# Fitting a minibinder to the helical face of a DUF4168 protein

The surface this binder covers is mostly helical, with hydrophobic side chains set among glutamates, glutamines and asparagines, and a short loop at one edge. It belongs to a DUF4168 domain-containing protein from Idiomarinaceae. Nothing here was measured at the bench: every structure and outcome is a computed prediction.

Target sequence: MKRTMIASLMAAMFATAPALAQQSEADQQAAAQAQMEQMANAEITDEHIEKFVVALDEIETINESFVAQLESVESQEEAQQLQIEAQREMVSAVEEAGLSVEEYNTVAYRMQSDPEIRDAVEAEREEQESDS

Starting binder, 70 residues: SRRERRRRALRRIVNIIFKNSPPYPPEGLSPAARRELSELAERILDEYGVEGADRILFEAIIHMLLNPPQ

Backbone model:
């Protein structure tokens, strides 16, 4: 179901968002812990949810195109280029929807543990589909 | 046909990884989750009869998907 894919997509394609090669391992772990605590406690508004759903719909379209392109690759290098391009397109879709990548990842993270956020995303998704 | 089996297998694998890759923790999928998804992907390759050079390529793609660049 599209809703099940919604929950899964949000994390994998943005795993590189905090990639800063210059930090020490200890600093990187502390930053990751602080980010988790920030996301767990962040305020998520109705506006965040609306924009999140807009972004996610486009991200699903990008994933479908990515899968179609992978079907004809002949090398690992070609597949890597397609993945990089898809990630860039997904980041652009998030920003065009009016969210930072951090805000997008925050909603995605909260859906894992917060049924109210999960329900709000699902309700917004249904509302946007019925408006079509 | 081999092309159709290749296409179906890859589509199913990519979508399963897409569906099951959590946003968190920051270091990506846990080793256990990565192993489970890898094993599932291998079973899908078996189910669709993906062998030979196609299998080698698809296993590299699976590894790429399960270990995204930082």

At the start, the binder's helix 1 lies along target Asn63 to Glu71 and also meets the target's N-terminal segment. The following loop reaches target Ala108, Tyr109 and Gln112, while helix 3 covers target Phe66 and parts of the stretch from Val73 to Gln83. Every edit is to the binder, and each trial is compared with the working design, the best one so far.

## The binder's helices and loops

Trial 1 changes arginine 7 to glutamate and tyrosine 24 to glutamine, and it ranks lower. Binder Arg7 had rested against target Glu71, and binder Tyr24 against target Met36 and Tyr109. The variant has no reliable placement. Setting one carboxylate beside another could be the cause, as could losing the aromatic ring.

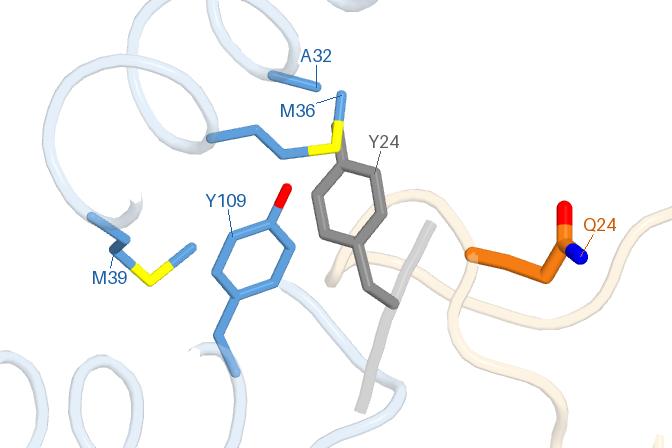
Tyrosine 24 to glutamine near target Met36 and Tyr109, with the old side chain gray, the new one orange and target residues blue. In every panel, a dashed line is a polar contact in that particular model; the text counts only contacts that most of the models share.

Trial 2, asparagine 15 to glutamate with leucine 57 to phenylalanine, is far inferior by the score. Binder Asn15 had hydrogen-bonded to target Asn63, and binder Leu57 had fitted against the target's Val73, Glu74 and Ser75 loop. The model now cannot settle on a pose. Glutamate brings a charge to an acidic surface and phenylalanine may be too bulky, but the two effects cannot be separated.

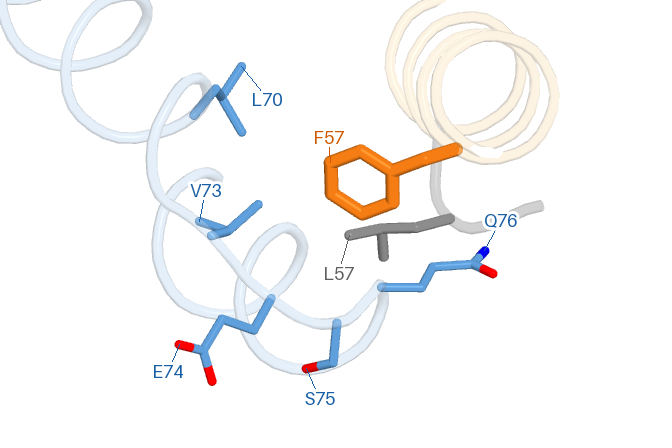
Leucine 57 to phenylalanine beside target Val73, Glu74 and Ser75.

With proline 22 to valine and glutamine 70 to glutamate, trial 3 ranks about level. Binder Pro22 only grazed target Ala11 and Ala12, valine makes no lasting contact, and binder position 70 has none before or after. Binder Val14 picks up target Leu70, to no evident benefit. Neither edit is kept.

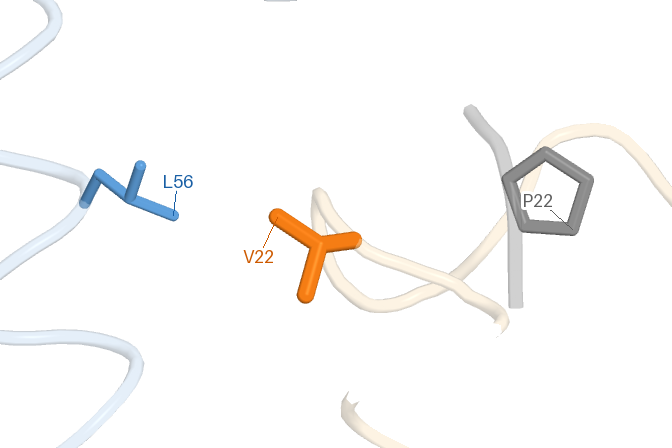
Proline 22 to valine near target Leu56, with the old binder laid onto the new pose.

Trial 4 pairs serine 21 to arginine with proline 68 to leucine and ranks lower. Binder position 21 trades a glancing touch on target Ser8 for one on Met13, binder Leu68 sits more fully against target Gln83 than proline did, and the pose moves. These contacts do not explain the drop, though losing proline might loosen the binder's tail.

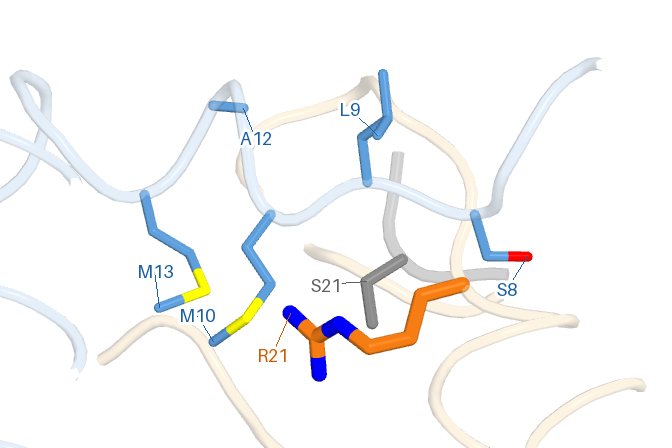
Serine 21 to arginine near target Ser8 and Met13.

In trial 5, phenylalanine 18 to leucine and leucine 65 to threonine leave the design far inferior by the score. Binder Phe18 had covered target Met5, Leu9 and Asn63, and binder Leu65 had met target Phe66. No dependable complex emerges. Both edits shrink a hydrophobic contact, so lost burial is a plausible cause at either site.

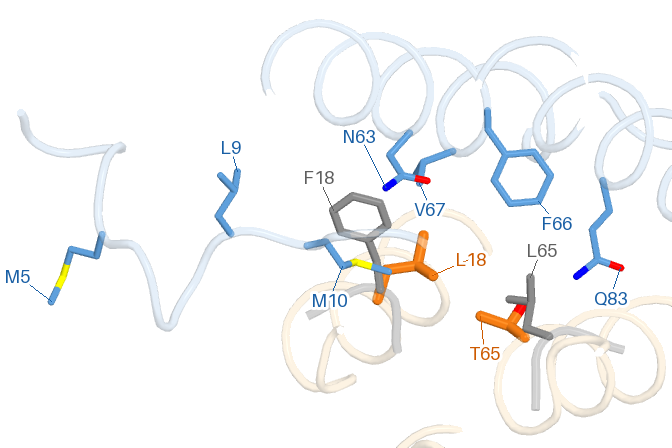
Phenylalanine 18 to leucine and leucine 65 to threonine, with target Met5, Leu9, Asn63 and Phe66.

Glutamine 70 to threonine, alone in trial 6, leaves the ranking essentially unchanged. Neither side chain holds a contact with the target, although the pose moves and binder Val14 again reaches target Leu70. The binder's final residue seems to matter little, and the edit is dropped.

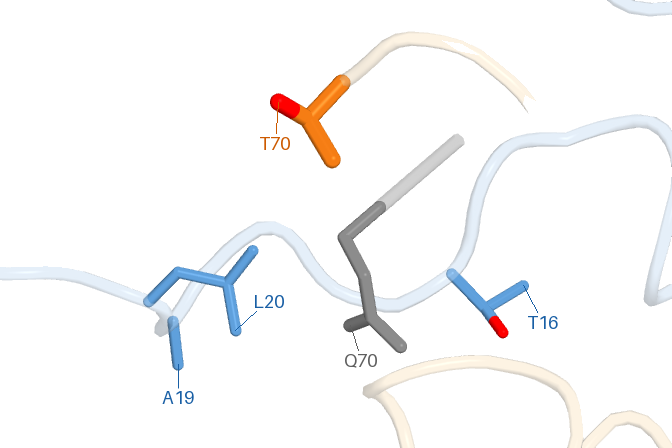
Glutamine 70 to threonine near target Thr16, Ala19 and Leu20.

## Helix 3 and the proline-rich loop

Trial 7 changes only leucine 57 to threonine and ranks far lower. Leucine's fit against target Val73, Glu74 and Ser75 gives way to an uncertain pose, and here the loss belongs to one position. Threonine is shorter, more polar and less suited to a helix, so it probably covers this target loop poorly.

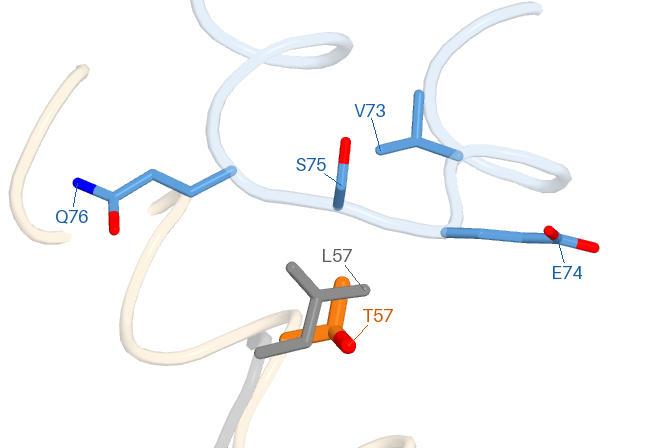
Leucine 57 to threonine beside target Val73, Glu74, Ser75 and Gln76.

Isoleucine 61 to alanine, in trial 8, is also far inferior by the score. Binder Ile61 had sat against target Ala79, and without it the model finds no convincing placement. The target's alanine offers only a methyl group, so the binder presumably has to supply the bulk that fills the space between the helices.

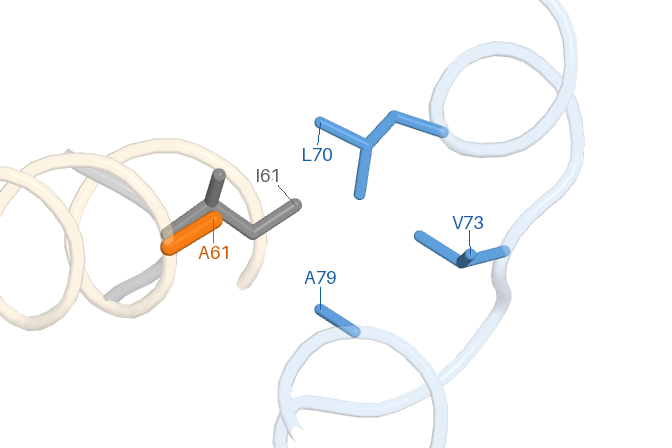
Isoleucine 61 to alanine near target Leu70, Val73 and Ala79, with the variant laid onto the earlier design's pose.

Trial 9 combines proline 23 to tyrosine with leucine 65 to tryptophan, and it ranks far lower. Binder Pro23 had touched target Ala11, Ala108 and Gln112, and binder Leu65 had touched target Phe66. The variant's pose is unreliable. Either large ring could crowd its site, and removing proline may also make the loop floppier.

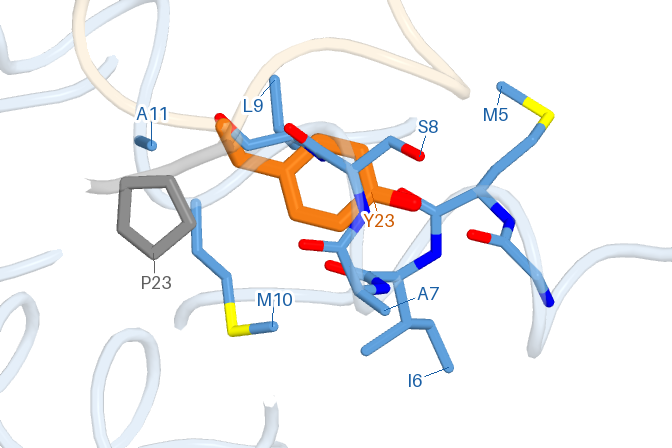
Proline 23 to tyrosine near target Thr4 to Ala11, with the variant laid onto the earlier design's pose.

## Helix 1 and the loop that follows it

Trial 10, arginine 7 to alanine with proline 25 to leucine, is superior by the score. Binder Ala7 still meets target Glu71, so that contact does not need a long, charged side chain. Binder Pro25 had no stable contact, whereas Leu25 lies against target Tyr109 and makes a backbone hydrogen bond to target Asn105. The pose shifts, and binder Leu10 loses target Glu71.

Leucine adds hydrophobic surface and a backbone NH that proline lacks. That makes it a tempting explanation, although the trial does not isolate it. Both edits enter the working design.

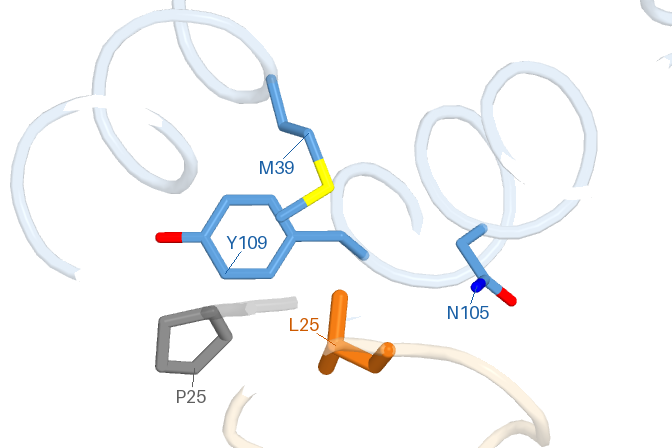
Proline 25 to leucine near target Met39, Asn105 and Tyr109, with the old binder laid onto the new pose.

Leucine 10 to methionine and valine 14 to alanine make trial 11 rank higher. Binder Met10 spans target Leu70 and Glu71, where leucine reached only Leu70. Binder Ala14 keeps target Val67 but gives up Phe66. In the adjusted pose, binder Arg11 gains packing against target Glu71 and binder Leu65 reaches target Leu70, while binder Asn15 loses its hydrogen bond to target Asn63.

A flexible methionine and a small alanine may together let the helices settle more snugly, and the Asn15 bond appears dispensable. Both edits are carried forward.

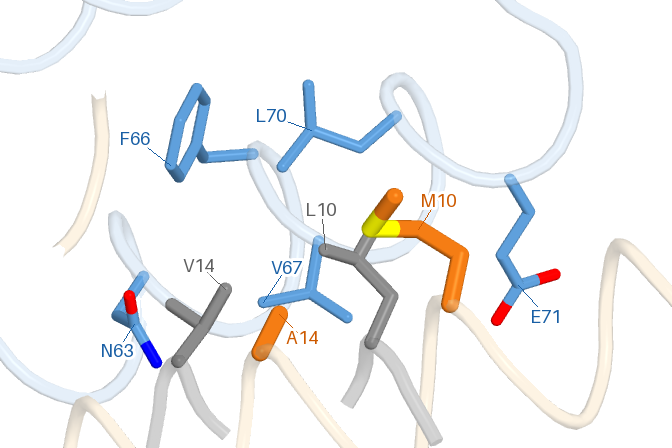
Valine 14 to alanine and leucine 10 to methionine, with target Phe66, Val67, Leu70 and Glu71.

Trial 12 tries tyrosine 24 to glutamate with leucine 65 to isoleucine and is far inferior by the score. In the working design, binder Tyr24 lies across target Ala108, Tyr109 and Gln112, and binder Leu65 against target Phe66 and Leu70. The variant cannot be placed with confidence. Glutamate replaces a broad ring with a charge, and isoleucine branches closer to the backbone. Either could spoil the fit.

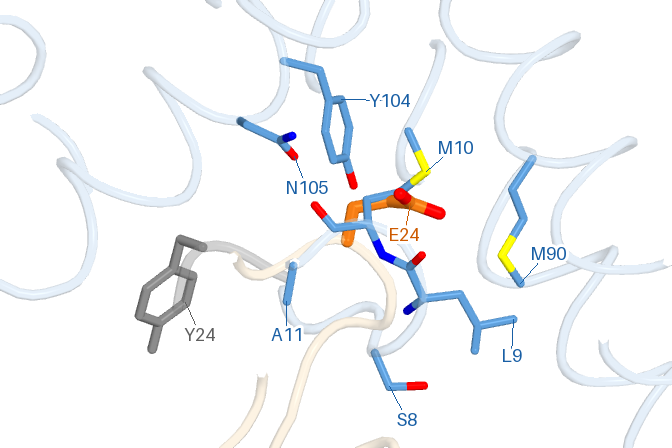
Tyrosine 24 to glutamate near target Met90, Tyr104 and Asn105, with the variant laid onto the earlier design's pose.

A single edit, glutamate 27 to leucine, makes trial 13 superior by the score. The pose shifts, yet neither residue keeps a contact with the target, so direct packing does not explain the gain. Removing a negative charge near an acidic target might help, as might a change in the loop's preferred shape. Leu27 joins the working design.

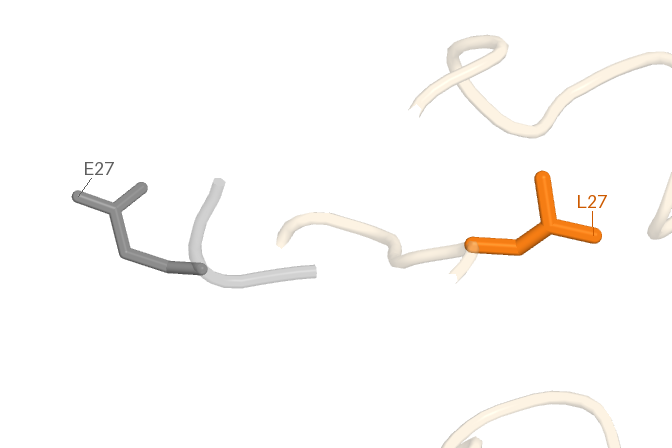
Glutamate 27 to leucine, with the old binder laid onto the new pose and no target residue near enough to draw.

## The faces toward the target's hydrophobic patches

Trial 14 changes arginine 6 to serine and alanine 14 to isoleucine, and it ranks far lower. Binder Arg6 had hydrogen-bonded to the backbone of target Val73, a contact serine does not replace. Binder Ile14 adds target Leu70 to alanine's contact with Val67. The pose moves, however: binder Met10 loses target Leu70 and Glu71, and binder Arg11 loses its packing on Glu71. The larger side chain may wedge helix 1 away, or the missing arginine may release its end.

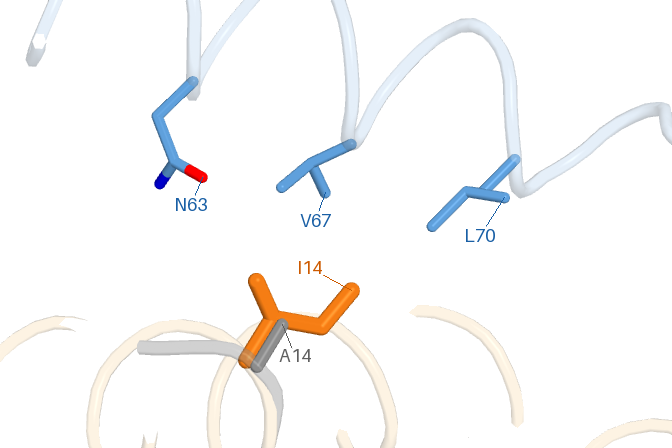
Alanine 14 to isoleucine near target Asn63, Val67 and Leu70, with the old binder laid onto the new pose.

Leucine 25 to valine, in trial 15, makes no real difference to the ranking. By now binder Leu25 sits among target Met90, Val91, Val94 and Tyr104, with its backbone bonded to target Asn105. Valine keeps all of this except Val94, while binder Ile61 loses target Leu70. The site seems to accept either aliphatic side chain, perhaps because the backbone bond survives. The working design keeps leucine.

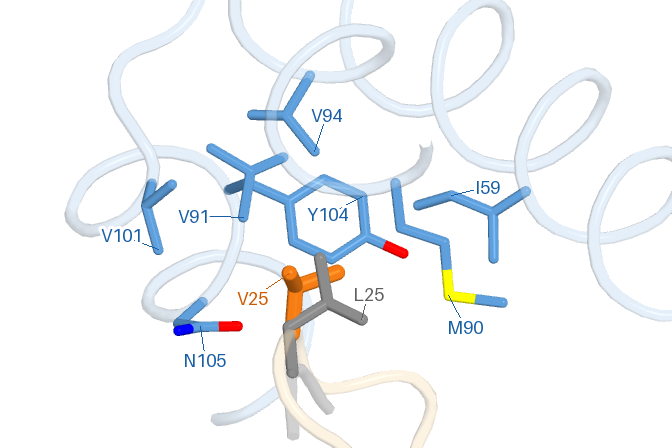
Leucine 25 to valine among target Met90, Val91, Val94, Tyr104 and Asn105.

Trial 16, phenylalanine 18 to histidine with isoleucine 61 to tryptophan, is far inferior by the score. Binder Phe18 had come to rest on target Ile59, Glu60 and Asn63, and binder Ile61 on target Leu70 and Ala79. No trustworthy pose remains. Histidine is more polar than phenylalanine and tryptophan may overfill the gap between the helices, but neither can be blamed alone.

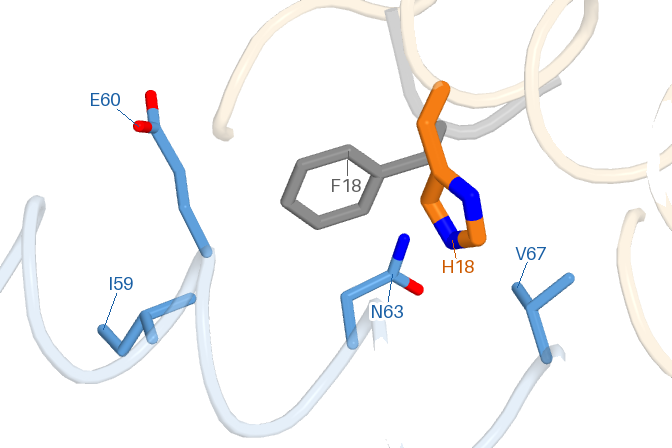
Phenylalanine 18 to histidine near target Ile59, Glu60 and Asn63, with the variant laid onto the earlier design's pose.

## The interface as a whole

The best design overall comes from trial 13. It carries arginine 7 to alanine, leucine 10 to methionine, valine 14 to alanine, proline 25 to leucine and glutamate 27 to leucine. It ranks far higher than the starting binder, and its predicted interface is confident.

Final binder: SRRERRARAMRRIANIIFKNSPPYLPLGLSPAARRELSELAERILDEYGVEGADRILFEAIIHMLLNPPQ

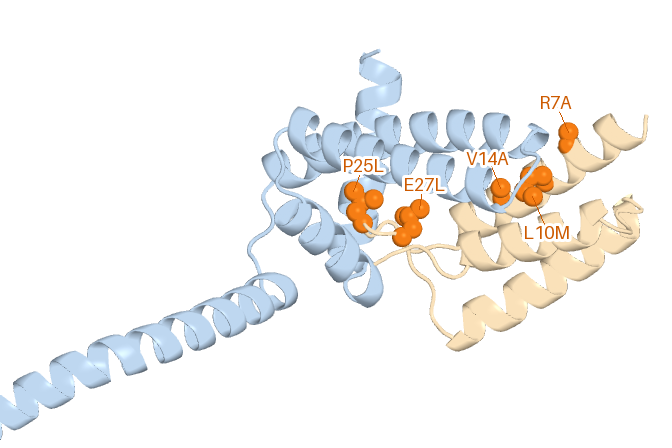
The final complex, with the target pale blue, the binder pale orange and side chains that differ from the start as orange spheres.

The predictions favor medium-sized aliphatic side chains on binder helix 3. The clearest evidence is for Leu57 against target Glu74 and Ser75, and Ile61 against target Leu70 and Ala79, since shrinking either one alone is very costly. Binder Leu65 covers target Phe66 and Leu70, and every replacement ranks far lower, though always alongside another edit. Binder Met64, never varied, covers target Ala79, Gln80 and Gln83.

On helix 1, the favored arrangement is flexible Met10 over target Leu70 and Glu71, small Ala14 against target Val67, and aromatic Phe18 by target Ile59. Binder Arg11 forms a salt bridge with target Glu71, and binder Arg6 bonds to the backbone of target Val73. In the loop, the predictions favor keeping Pro23 and Tyr24 by target Ala108, placing leucine or valine at 25 with its backbone bonded to target Asn105, and choosing leucine over glutamate at 27.

They argue against small or polar replacements at binder positions 57 and 61. Less certainly, because those edits came in pairs, they also disfavor large rings on helix 3, extra bulk at position 14, and new glutamates facing this acidic target.